Stepwise mutation of a nanobody against the sulfur carrier subunit of molybdopterin synthase

The target was the molybdopterin synthase sulfur carrier subunit from an unclassified euryarchaeon, a small protein that supplies sulfur for the synthesis of the molybdenum cofactor. The nanobody covered a face of it on which a greasy patch lay among several basic side chains, so that a binder had to satisfy both oily and positively charged neighbours. Structures and changes in binding alike were computed, by scoring the interfaces of predicted models, and none was measured. Whether any of these nanobodies really binds is unknown.

Target sequence: MRVTVRLMGPYKRAAGIDGDVALDVREPTLGGVLEALAERFPEAGRKLRRSRGKIDPAVWVVLNDAVLRGATPAHAVKDGDRIAFVPIVGGGLR

Starting nanobody sequence: QVQLQESGGGLVQAGGSLRLSCAASGNTFSLNDMGWYRQAPGKEREFVAAILKGNIPLYADSVKGRFTISRDNAKNTVYLQMNSLKPEDTAVYYCASDFGDYWGQGTQVTVSS

Predicted starting complex, target first:
Amino acid sequence: MRVTVRLMGPYKRAAGIDGDVALDVREPTLGGVLEALAERFPEAGRKLRRSRGKIDPAVWVVLNDAVLRGATPAHAVKDGDRIAFVPIVGGGLR
Amino acid sequence: QVQLQESGGGLVQAGGSLRLSCAASGNTFSLNDMGWYRQAPGKEREFVAAILKGNIPLYADSVKGRFTISRDNAKNTVYLQMNSLKPEDTAVYYCASDFGDYWGQGTQVTVSS
Repeated sequence: MRVTVRLMGPYKRAAGIDGDVALDVREPTLGGVLEALAERFPEAGRKLRRSRGKIDPAVWVVLNDAVLRGATPAHAVKDGDRIAFVPIVGGGLR
Repeated sequence: QVQLQESGGGLVQAGGSLRLSCAASGNTFSLNDMGWYRQAPGKEREFVAAILKGNIPLYADSVKGRFTISRDNAKNTVYLQMNSLKPEDTAVYYCASDFGDYWGQGTQVTVSS
């Protein structure tokens, strides 16, 4: 399945891209999206995750323009979904 | 390369309203997301609101329902409408681009009881 991911702030800079990227995702979950992202952009993927593959709590996930509170790797995604990883805390506060 | 200028701060009584503006100038073609942060004395700077590319607003839980972020791309200006102000909203408010690439100088908001 195919999704669009927008990287922002430090994740955008780590990936060396400006904005949206289309990804082919095998597992239809946020965990599958993060895995596909880390395969293509290893440094950005590393910054988005905590140990054990959990999403960094300083990152807000916006799915189809709606904020997902308490987003986990198990959260379902669909073909054509749009996901943004937003660096709310720590990304520009130094 | 990019300059951000806040305005609209001041002293207001609890329950009152203020509207902050942030005008961007310089090389603004690279700006996609704009936001507001605030810092109270002795505290860390905290996120208040952002407006993403596509005019998608995000709000910290502490301000959701009371504050509204908007922008006018033709004027390169972002606004923060602050309603139902509380003394705990007292802080210096900073405009930031792209989650901290550029920062304004800040504008003081003081909410008295």

Residues were numbered sequentially along each chain as shown. On the target, the greasy patch comprised Met8, Trp60, Val86, Pro87, Ile88 and Leu93, and the charged surroundings included Arg6, Arg13 and Arg69, with Asp65 as an acidic exception. In the starting model, nanobody Asp33 (CDR1) formed a salt bridge with target Arg6, Asp101 (CDR3) with Arg13, and framework Asp61 with Arg69. Nanobody Phe99 (CDR3) sat against Met8, Val86 and Pro87. In CDR2, Leu52 met Met8, Ile56 met Asp65 and Leu58 met Val86. Framework Phe47 lay against Trp60 and Ile88, and Arg45 against Leu93. Nanobody Lys64 was close to Arg69, a pairing of like charges.

Each mutant below was compared with the parent sequence, meaning the best design up to that point.

1. The first mutant carried L58F/Y59V in CDR2 and F99Y in CDR3, and it was predicted to impair binding greatly. In the parent sequence, Leu58 touched target Val86, Tyr59 made only slight contact with Trp60, and Phe99 covered Met8, Val86 and Pro87. The model could not settle on a position for the mutant, so no new contacts could be read. The added hydroxyl of Tyr99 may have suited this greasy patch poorly, but the three replacements were not separated. The parent sequence was kept.

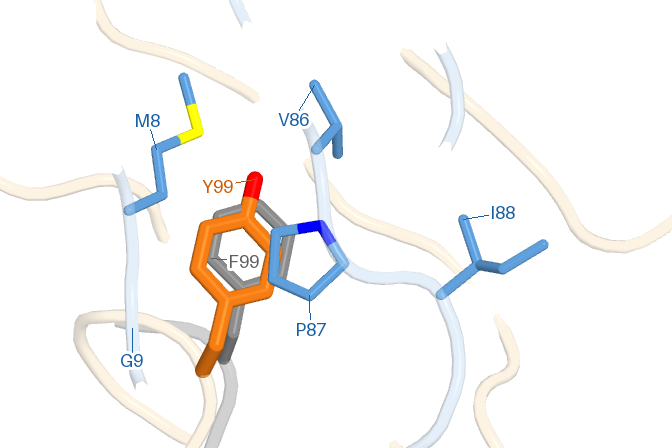
Close-up of F99Y, with the old side chain in gray, the new one in orange and target residues including Met8, Val86 and Pro87 in blue. Here and below, any dashes link polar atoms that lie close in one sampled model; some don't hold up in repeat predictions, and the text doesn't count them.

2. L58M was next combined with two CDR3 replacements, D98E/D101G. Binding was predicted to be impaired. Met58 kept the contact with target Val86 and added Trp60 and Val67, while Glu98 formed a salt bridge with Lys12, where Asp98 had only grazed Gly9 and Arg13. Framework residues Tyr37 and Glu44 also gained contacts, with Val89 and with Gly91 and Gly92. Against these gains, Gly101 had no side chain with which to continue the Asp101 salt bridge to Arg13, and this loss may have contributed to the result. The parent sequence did not change.

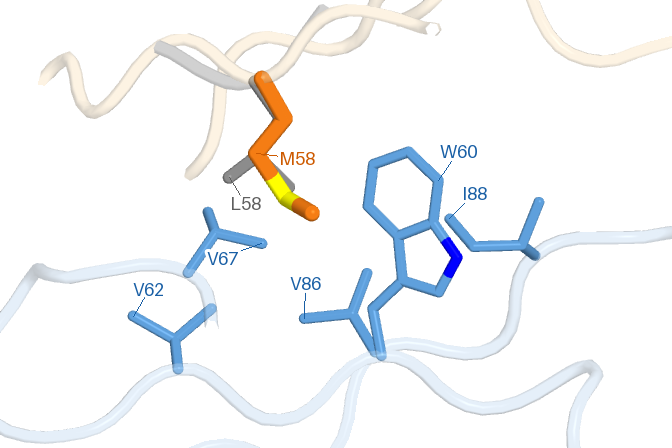
Close-up of L58M, with target residues including Trp60, Val62, Val67 and Val86.

3. The mutant L52Q/I56L/D101E changed two CDR2 residues and one in CDR3, and a large impairment of binding was predicted. Leu52 had rested on target Met8, Ile56 on Asp65, and Asp101 had paired with Arg13. No reliable placement was obtained for the mutant. Two of the replacements were mild, since I56L stayed greasy and D101E kept its negative charge. L52Q, by contrast, set a polar amide against Met8, which may have been unfavourable, although the combination does not prove it. The mutant was not carried forward.

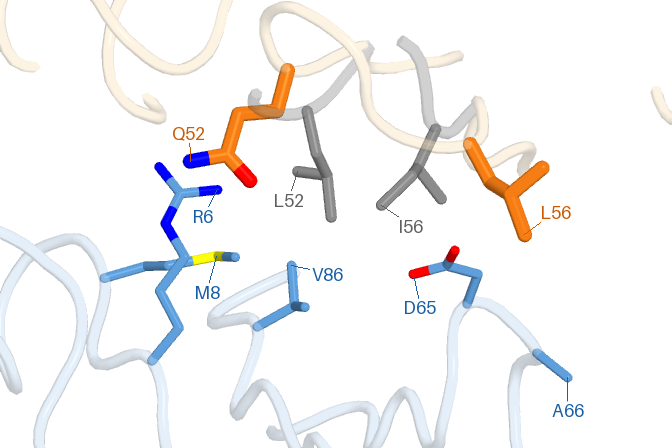
Close-up of L52Q and I56L, the variant laid onto the earlier design's pose, with target residues including Met8 and Asp65.

4. With N32L/D33Q in CDR1 and D98T in CDR3, binding was again predicted to be much impaired. Asp33 had held target Arg6 through a salt bridge, whereas Asn32 and Asp98 had made only marginal contacts, the former with Arg6 and the latter with Gly9 and Arg13. The model gave no dependable position for the mutant. Glutamine is neutral and could not have replaced the charge pair with Arg6, a likely but unisolated part of the loss. The parent sequence therefore remained in place.

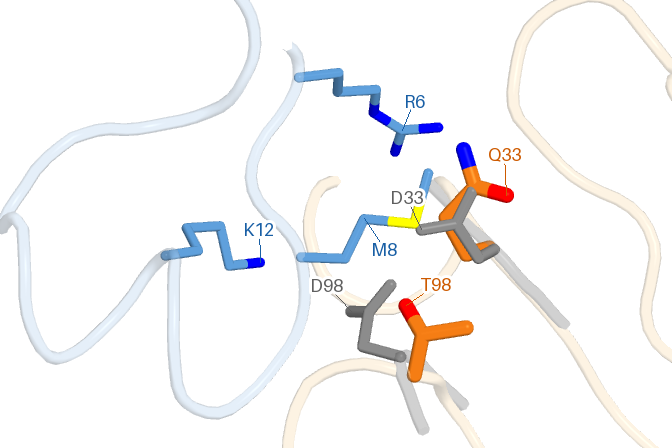
Close-up of D33Q and D98T, the variant laid onto the earlier design's pose, with target residues Arg6, Met8 and Lys12.

5. K53V in CDR2 was joined with D98G/D101V in CDR3, and the prediction was of impaired binding. Val53, like Lys53 before it, lay only at the edge of target Arg6, and Gly98 stayed near Gly9. Val101 merely brushed Arg13, so the salt bridge made by Asp101 was gone. Several framework bonds appeared: the Tyr37 side chain bonded to the backbone of Pro87, and the backbones of Arg45 and Phe47 paired with those of Gly90 and Ile88. These gains evidently did not offset the other changes, among which the lost charge pair is a reasonable suspect. The mutant was set aside.

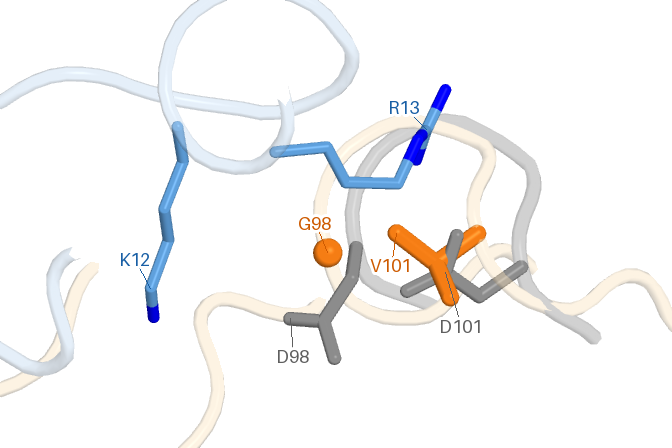
Close-up of D101V and D98G, with target residues Lys12 and Arg13.

6. The mutant K53R/L58V/F99E was predicted to impair binding by a wide margin. Lys53 had only skirted target Arg6, and K53R preserved its positive charge. L58V shortened the side chain that met Val86. The most drastic replacement was F99E, which exchanged an aromatic ring for a negative charge beside Met8, Val86 and Pro87. Burying a charge among such residues is costly, which may be why no trustworthy pose emerged, though the other two edits could also have contributed. The parent sequence stood.

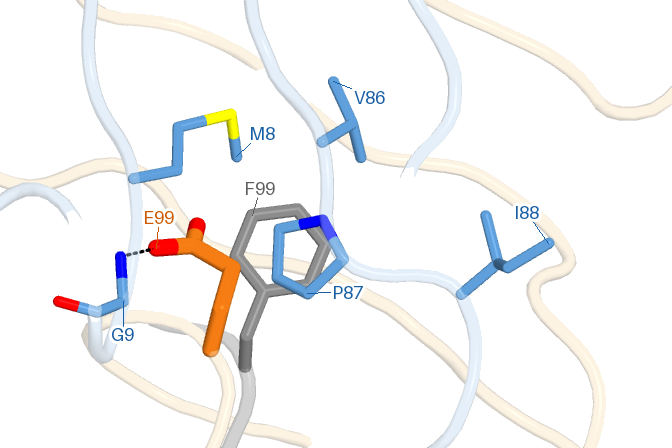
Close-up of F99E, with target residues including Met8, Val86 and Pro87.

7. N55F in CDR2 was tested together with D98F/D101I in CDR3, and this mutant was predicted to improve binding. It became the new parent sequence. Asn55 had made no steady contact, whereas Phe55 lay against target Arg6, Val62, Arg82 and Ala84. The nanobody shifted on the surface, and Phe98 took over the patch of Met8, Val86 and Pro87 that Phe99 had largely left. Ile101 lost the salt bridge to Arg13 but met Gly9 and Pro10. Asp33 added a contact with Met8, and the backbone of Lys53 bonded to Arg6. The extra greasy contact probably outweighed the lost charge pair, but no single replacement can be credited.

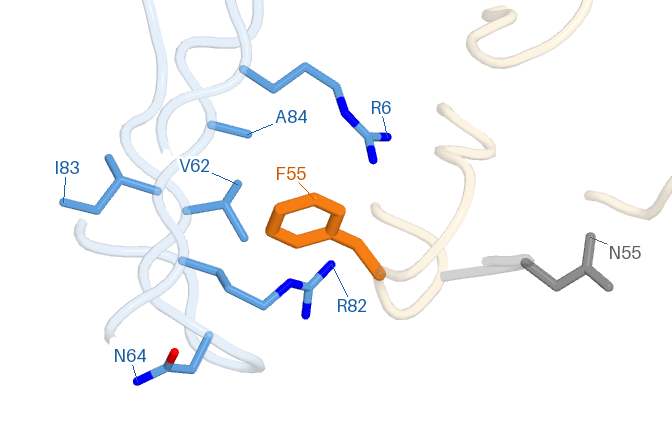
Close-up of N55F, the old binder laid onto the new pose, with target residues including Arg6, Val62, Arg82 and Ala84.

8. In this new background, F55N/I56V in CDR2 and F98N in CDR3 were predicted to impair binding severely. Phe55 had covered Arg6, Val62, Arg82 and Ala84 of the target, Ile56 had touched Asp65, and Phe98 had occupied the Met8, Val86 and Pro87 patch. The mutant could not be placed with confidence. Two aromatic side chains had been exchanged for small polar ones, and the resulting loss of greasy contact is a plausible cause, with the share of each unknown. The parent sequence was retained.

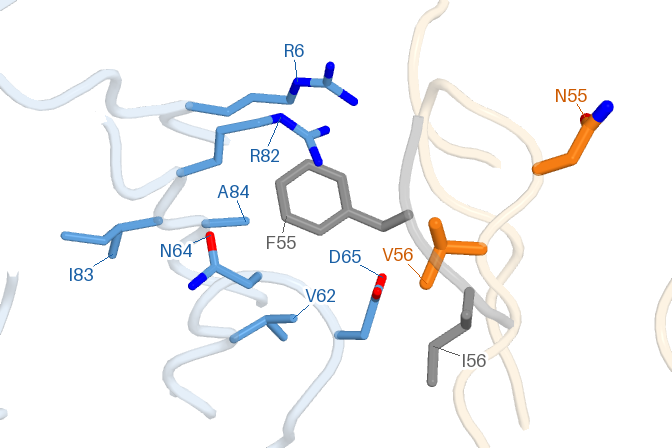
Close-up of F55N and I56V, the variant laid onto the earlier design's pose, with target residues including Arg6, Val62, Asp65 and Arg82.

9. D33F was a single replacement in CDR1, and it was predicted to impair binding strongly. Asp33 formed a salt bridge with target Arg6 and also touched Met8. Phenylalanine could still have offered greasy surface to Met8, but it carried no charge to pair with the arginine, and the model found no convincing position for the mutant. Since nothing else had been altered, the predicted loss belonged to this position alone. Asp33 was kept.

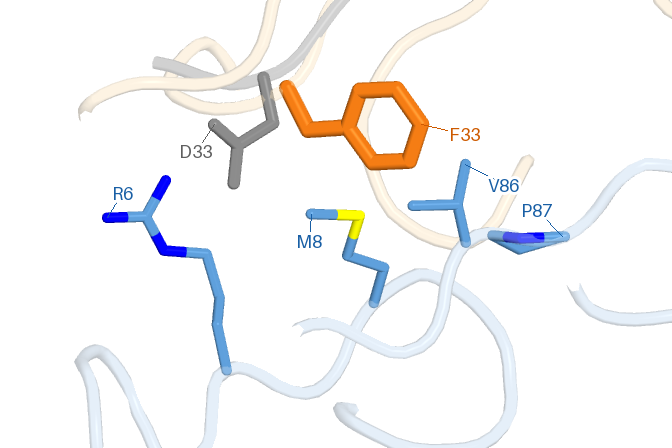
Close-up of D33F, the variant laid onto the earlier design's pose, with target residues including Arg6 and Met8.

10. G54D, a lone replacement in CDR2, was likewise predicted to cause a large impairment of binding. The backbone of Gly54 had bonded to target Arg82, and no firm pose was recovered once aspartate was present. The contacts do not explain this result, because a negative charge near an arginine would ordinarily be expected to be tolerable. Glycine stayed in the parent sequence.

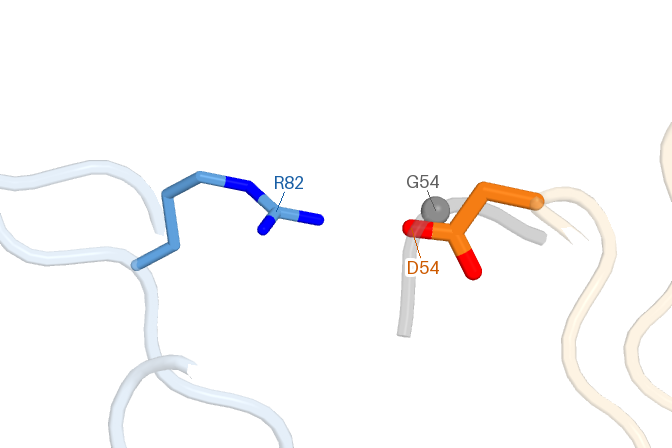
Close-up of G54D, the variant laid onto the earlier design's pose, with target residue Arg82.

11. Three CDR2 residues were replaced in G54Q/I56H/L58M, for which impaired binding was predicted. Gln54 preserved the backbone bond to target Arg82. His56 still touched Asp65 and added a backbone bond to it. Leu58 had met Val62 and Val86, whereas Met58 met Val62 and Val67, so contact with Val86 was lost. Framework Trp103 also lost its contact with Gly90. The smaller hold on the greasy patch may have mattered, but the replacements were not tested apart. The parent sequence was unaltered.

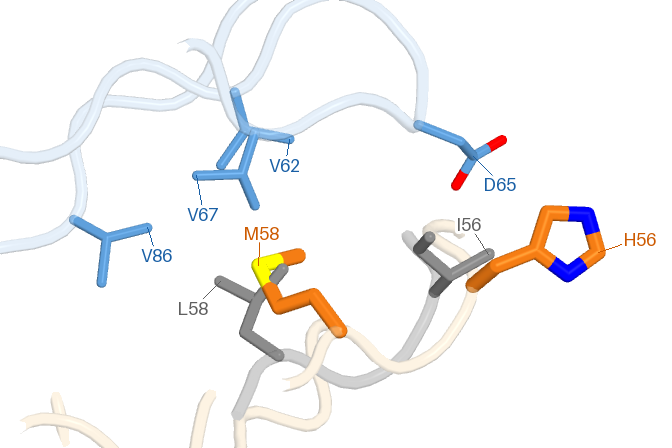
Close-up of L58M and I56H, with target residues Val62, Asp65, Val67 and Val86.

12. L52Q in CDR2 and F99Y/I101W in CDR3 together were predicted to impair binding greatly. Leu52 had touched target Met8, Phe99 had by then come to lie against Lys12, and Ile101 had met Gly9 and Pro10. The mutant gave no pose that could be relied on. Glutamine was again a polar partner for Met8, and tryptophan was much bulkier than isoleucine. Either could have been harmful, and the data do not distinguish them. None of the three was adopted.

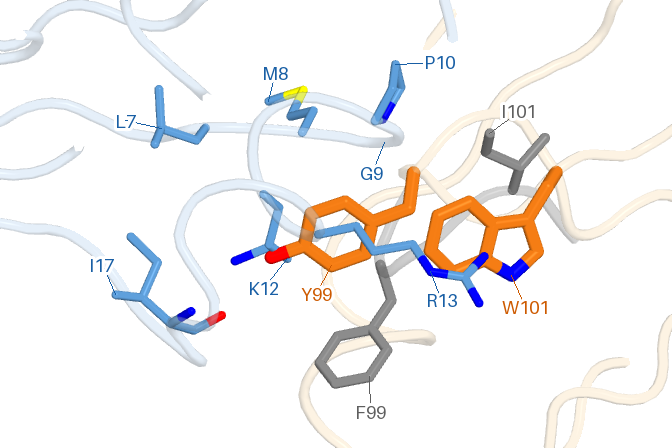
Close-up of I101W and F99Y, the variant laid onto the earlier design's pose, with target residues including Gly9, Pro10 and Lys12.

13. F99L, a single replacement in CDR3, was predicted to improve binding by a large margin, and the mutant became the parent sequence. Phe99 had lain against target Lys12, whereas Leu99 reached Met8, Val86 and Pro87. Elsewhere, Asp33 exchanged its contact with Met8 for closer contact with Arg6, the backbone of Arg45 paired with that of Gly90, and Phe47 gained Val86. Phe55 lost Arg82, and Phe98 lost Met8. The likely reason for the gain is that a compact greasy side chain had moved from a charged neighbour to a greasy patch.

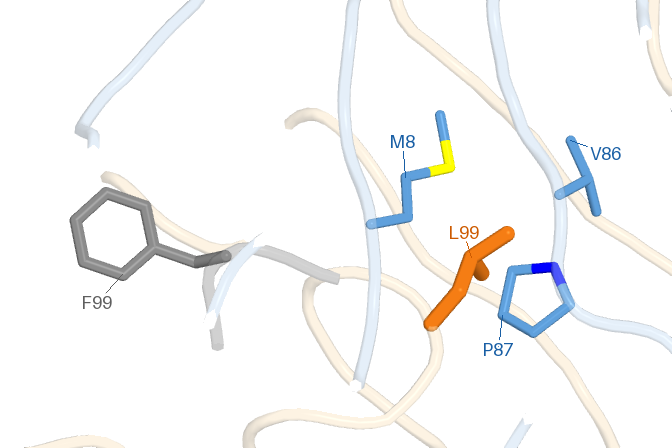
Close-up of F99L, the old binder laid onto the new pose, with target residues Met8, Val86 and Pro87.

14. The mutant G54D/I56P/F98Q altered two residues in CDR2 and one in CDR3. Improved binding was predicted, and all three replacements were carried forward. The local contacts hardly changed: the backbone of residue 54 still bonded to target Arg82, residue 56 still met Asp65, and residue 98 kept its backbone pairing with Gly9 and its contact with Lys12. Phe55 regained Arg82, while Phe47 lost Val86. Polar glutamine may suit the charged Lys12 better than phenylalanine did, but the contacts alone do not account for the gain.

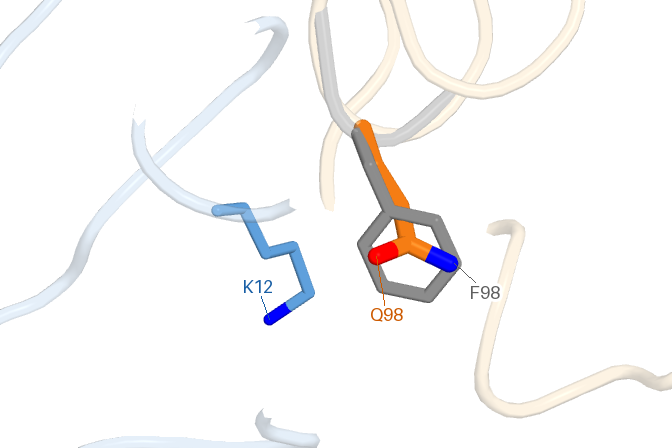
Close-up of F98Q, with target residue Lys12.

15. D54Y/F55R in CDR2 and G100L in CDR3 were predicted to impair binding heavily. The nanobody shifted. Tyr54 only skimmed target Arg6 and Arg82, so the backbone bond to Arg82 was lost. Arg55 bonded to the backbone of Asn64 but stood near Arg6 and Arg82, where Phe55 had made broad contact. Leu100 met Pro10 and Pro87 in place of the Gly100 backbone bond to Arg13. Asp33, Glu44 and Gln98 also lost contacts. Repulsion between like charges at position 55 is a probable contributor, not a proven one. The parent sequence was preserved.

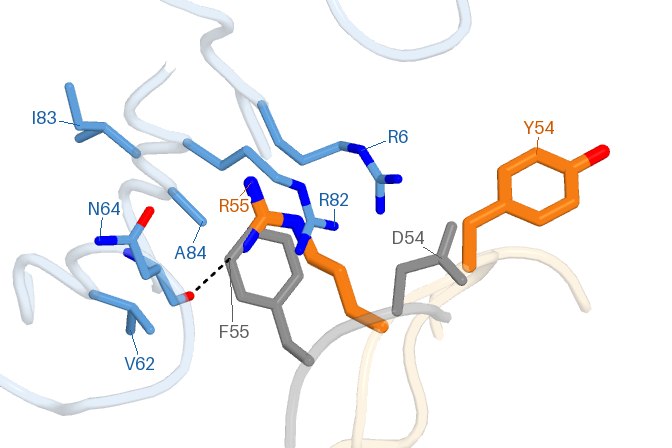
Close-up of F55R and D54Y, with target residues including Arg6, Val62, Arg82 and Ala84.

16. L99I exchanged one greasy CDR3 side chain for another of equal size but different shape, and binding was predicted to be impaired. Ile99 kept its contacts with target Met8 and Pro87 and its backbone pairing with Gly9, but it lost Val86. Framework Glu44 also lost Val89. The changed branching of the side chain probably fitted the patch less well. Leucine remained in the parent sequence.

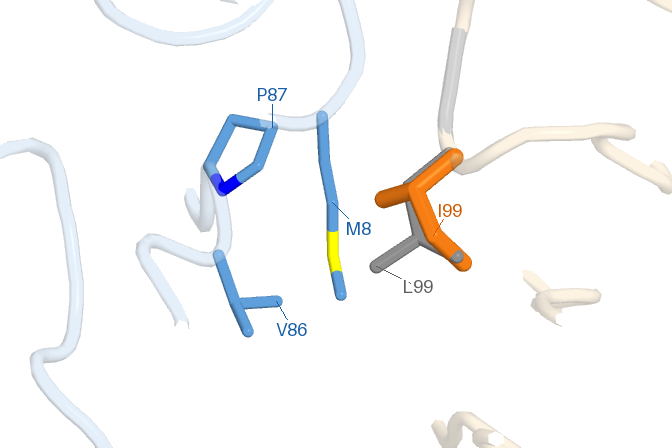
Close-up of L99I, with target residues Met8, Val86 and Pro87.

17. When L99I was accompanied by the CDR2 replacements L52I/P56Y, a large impairment of binding was predicted. Ile52 still touched target Met8, Tyr56 still touched Asp65, and Ile99 again missed Val86. Further losses arose at residues that had not been replaced: Phe55 left Arg6, Leu58 left Val86, and Ile101 left Arg13. L99I alone had already been unfavourable, so the added CDR2 changes probably made matters worse, although their separate effects are unknown. The mutant was discarded.

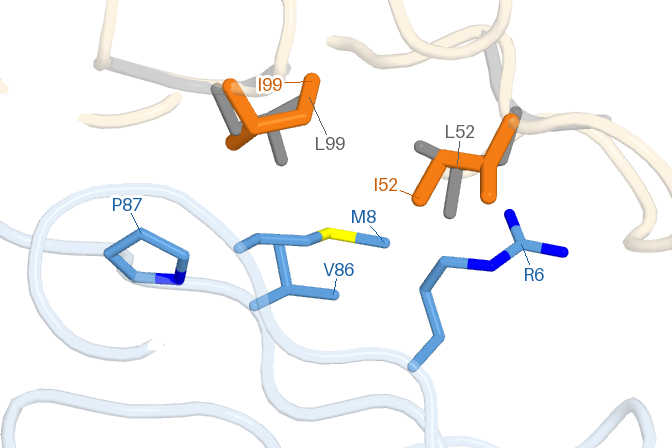
Close-up of L99I and L52I, with target residues including Met8, Val86 and Pro87.

18. D54G restored glycine in CDR2, and predicted binding was essentially unchanged. The backbone bond to target Arg82 persisted with either residue. Tyr37 gained Leu93 and Phe47 gained Val86, while Glu44 lost Val89 and Leu58 lost Val86. The aspartate side chain therefore appeared to contribute little in this background, perhaps because the backbone made the contact. Asp54 was left in the parent sequence.

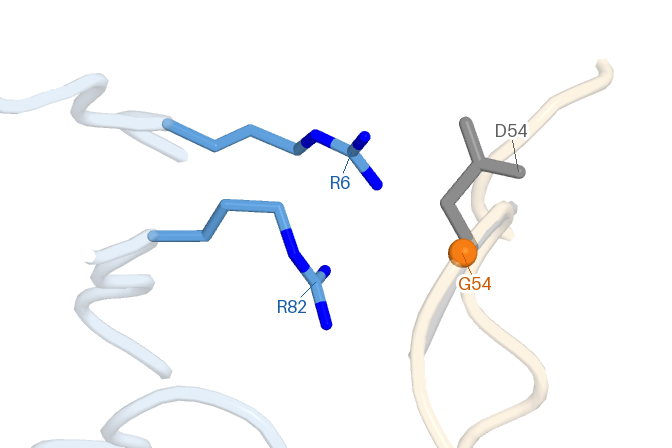
Close-up of D54G, with target residues Arg6 and Arg82.

The best design overall was the mutant reached with G54D/I56P/F98Q, which also retained Phe55, Leu99 and Ile101. It was predicted to bind far better than the starting nanobody, with a confidently modelled interface.

Final nanobody sequence: QVQLQESGGGLVQAGGSLRLSCAASGNTFSLNDMGWYRQAPGKEREFVAAILKDFPPLYADSVKGRFTISRDNAKNTVYLQMNSLKPEDTAVYYCASQLGIYWGQGTQVTVSS

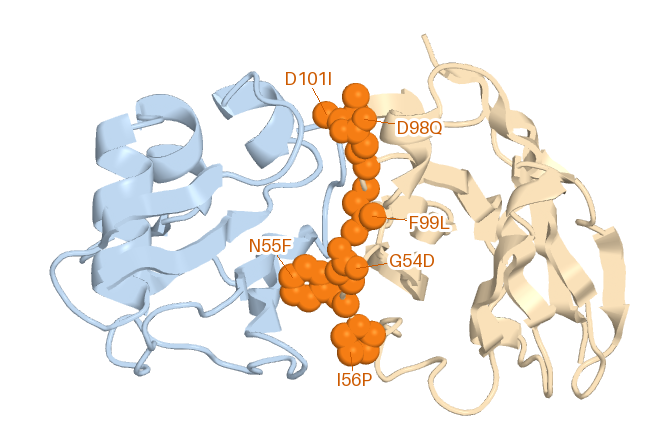
The whole final complex, with the target in pale blue, the binder in pale orange and the side chains that differ from the start as orange spheres.

Taken together, the predictions favour a nanobody that fills the greasy patch of this target with compact side chains and meets its arginines with an acid or an aromatic ring. Position 99 was the clearest case. Leucine was favoured against Met8, Val86 and Pro87, isoleucine was less suitable even alone, and tyrosine and glutamate appeared only in mutants that fared badly. Position 33 called for aspartate to pair with Arg6, since phenylalanine alone was predicted to be very harmful. At position 55, phenylalanine was favoured against Arg6, Val62, Arg82 and Ala84, while asparagine and arginine accompanied large predicted losses, always beside other changes.

The remaining lessons are less certain. Leucine was retained at positions 52 and 58, facing Met8 and the valines Val62 and Val86, and every mutant altered there was predicted to be worse, though never through that change alone. At position 98, glutamine near Lys12 belonged to the best design, and at position 101 isoleucine was accepted despite the loss of a salt bridge, but both arrived in combinations. Proline at position 56, against Asp65, carries the same doubt. Position 54 depended on its background: aspartate was predicted to be harmful at first and equivalent to glycine later, with the backbone bond to Arg82 as the constant feature. The predictions thus advise against placing charged or polar side chains on the greasy patch, adding positive charge beside Arg6 and Arg82, or giving up Asp33.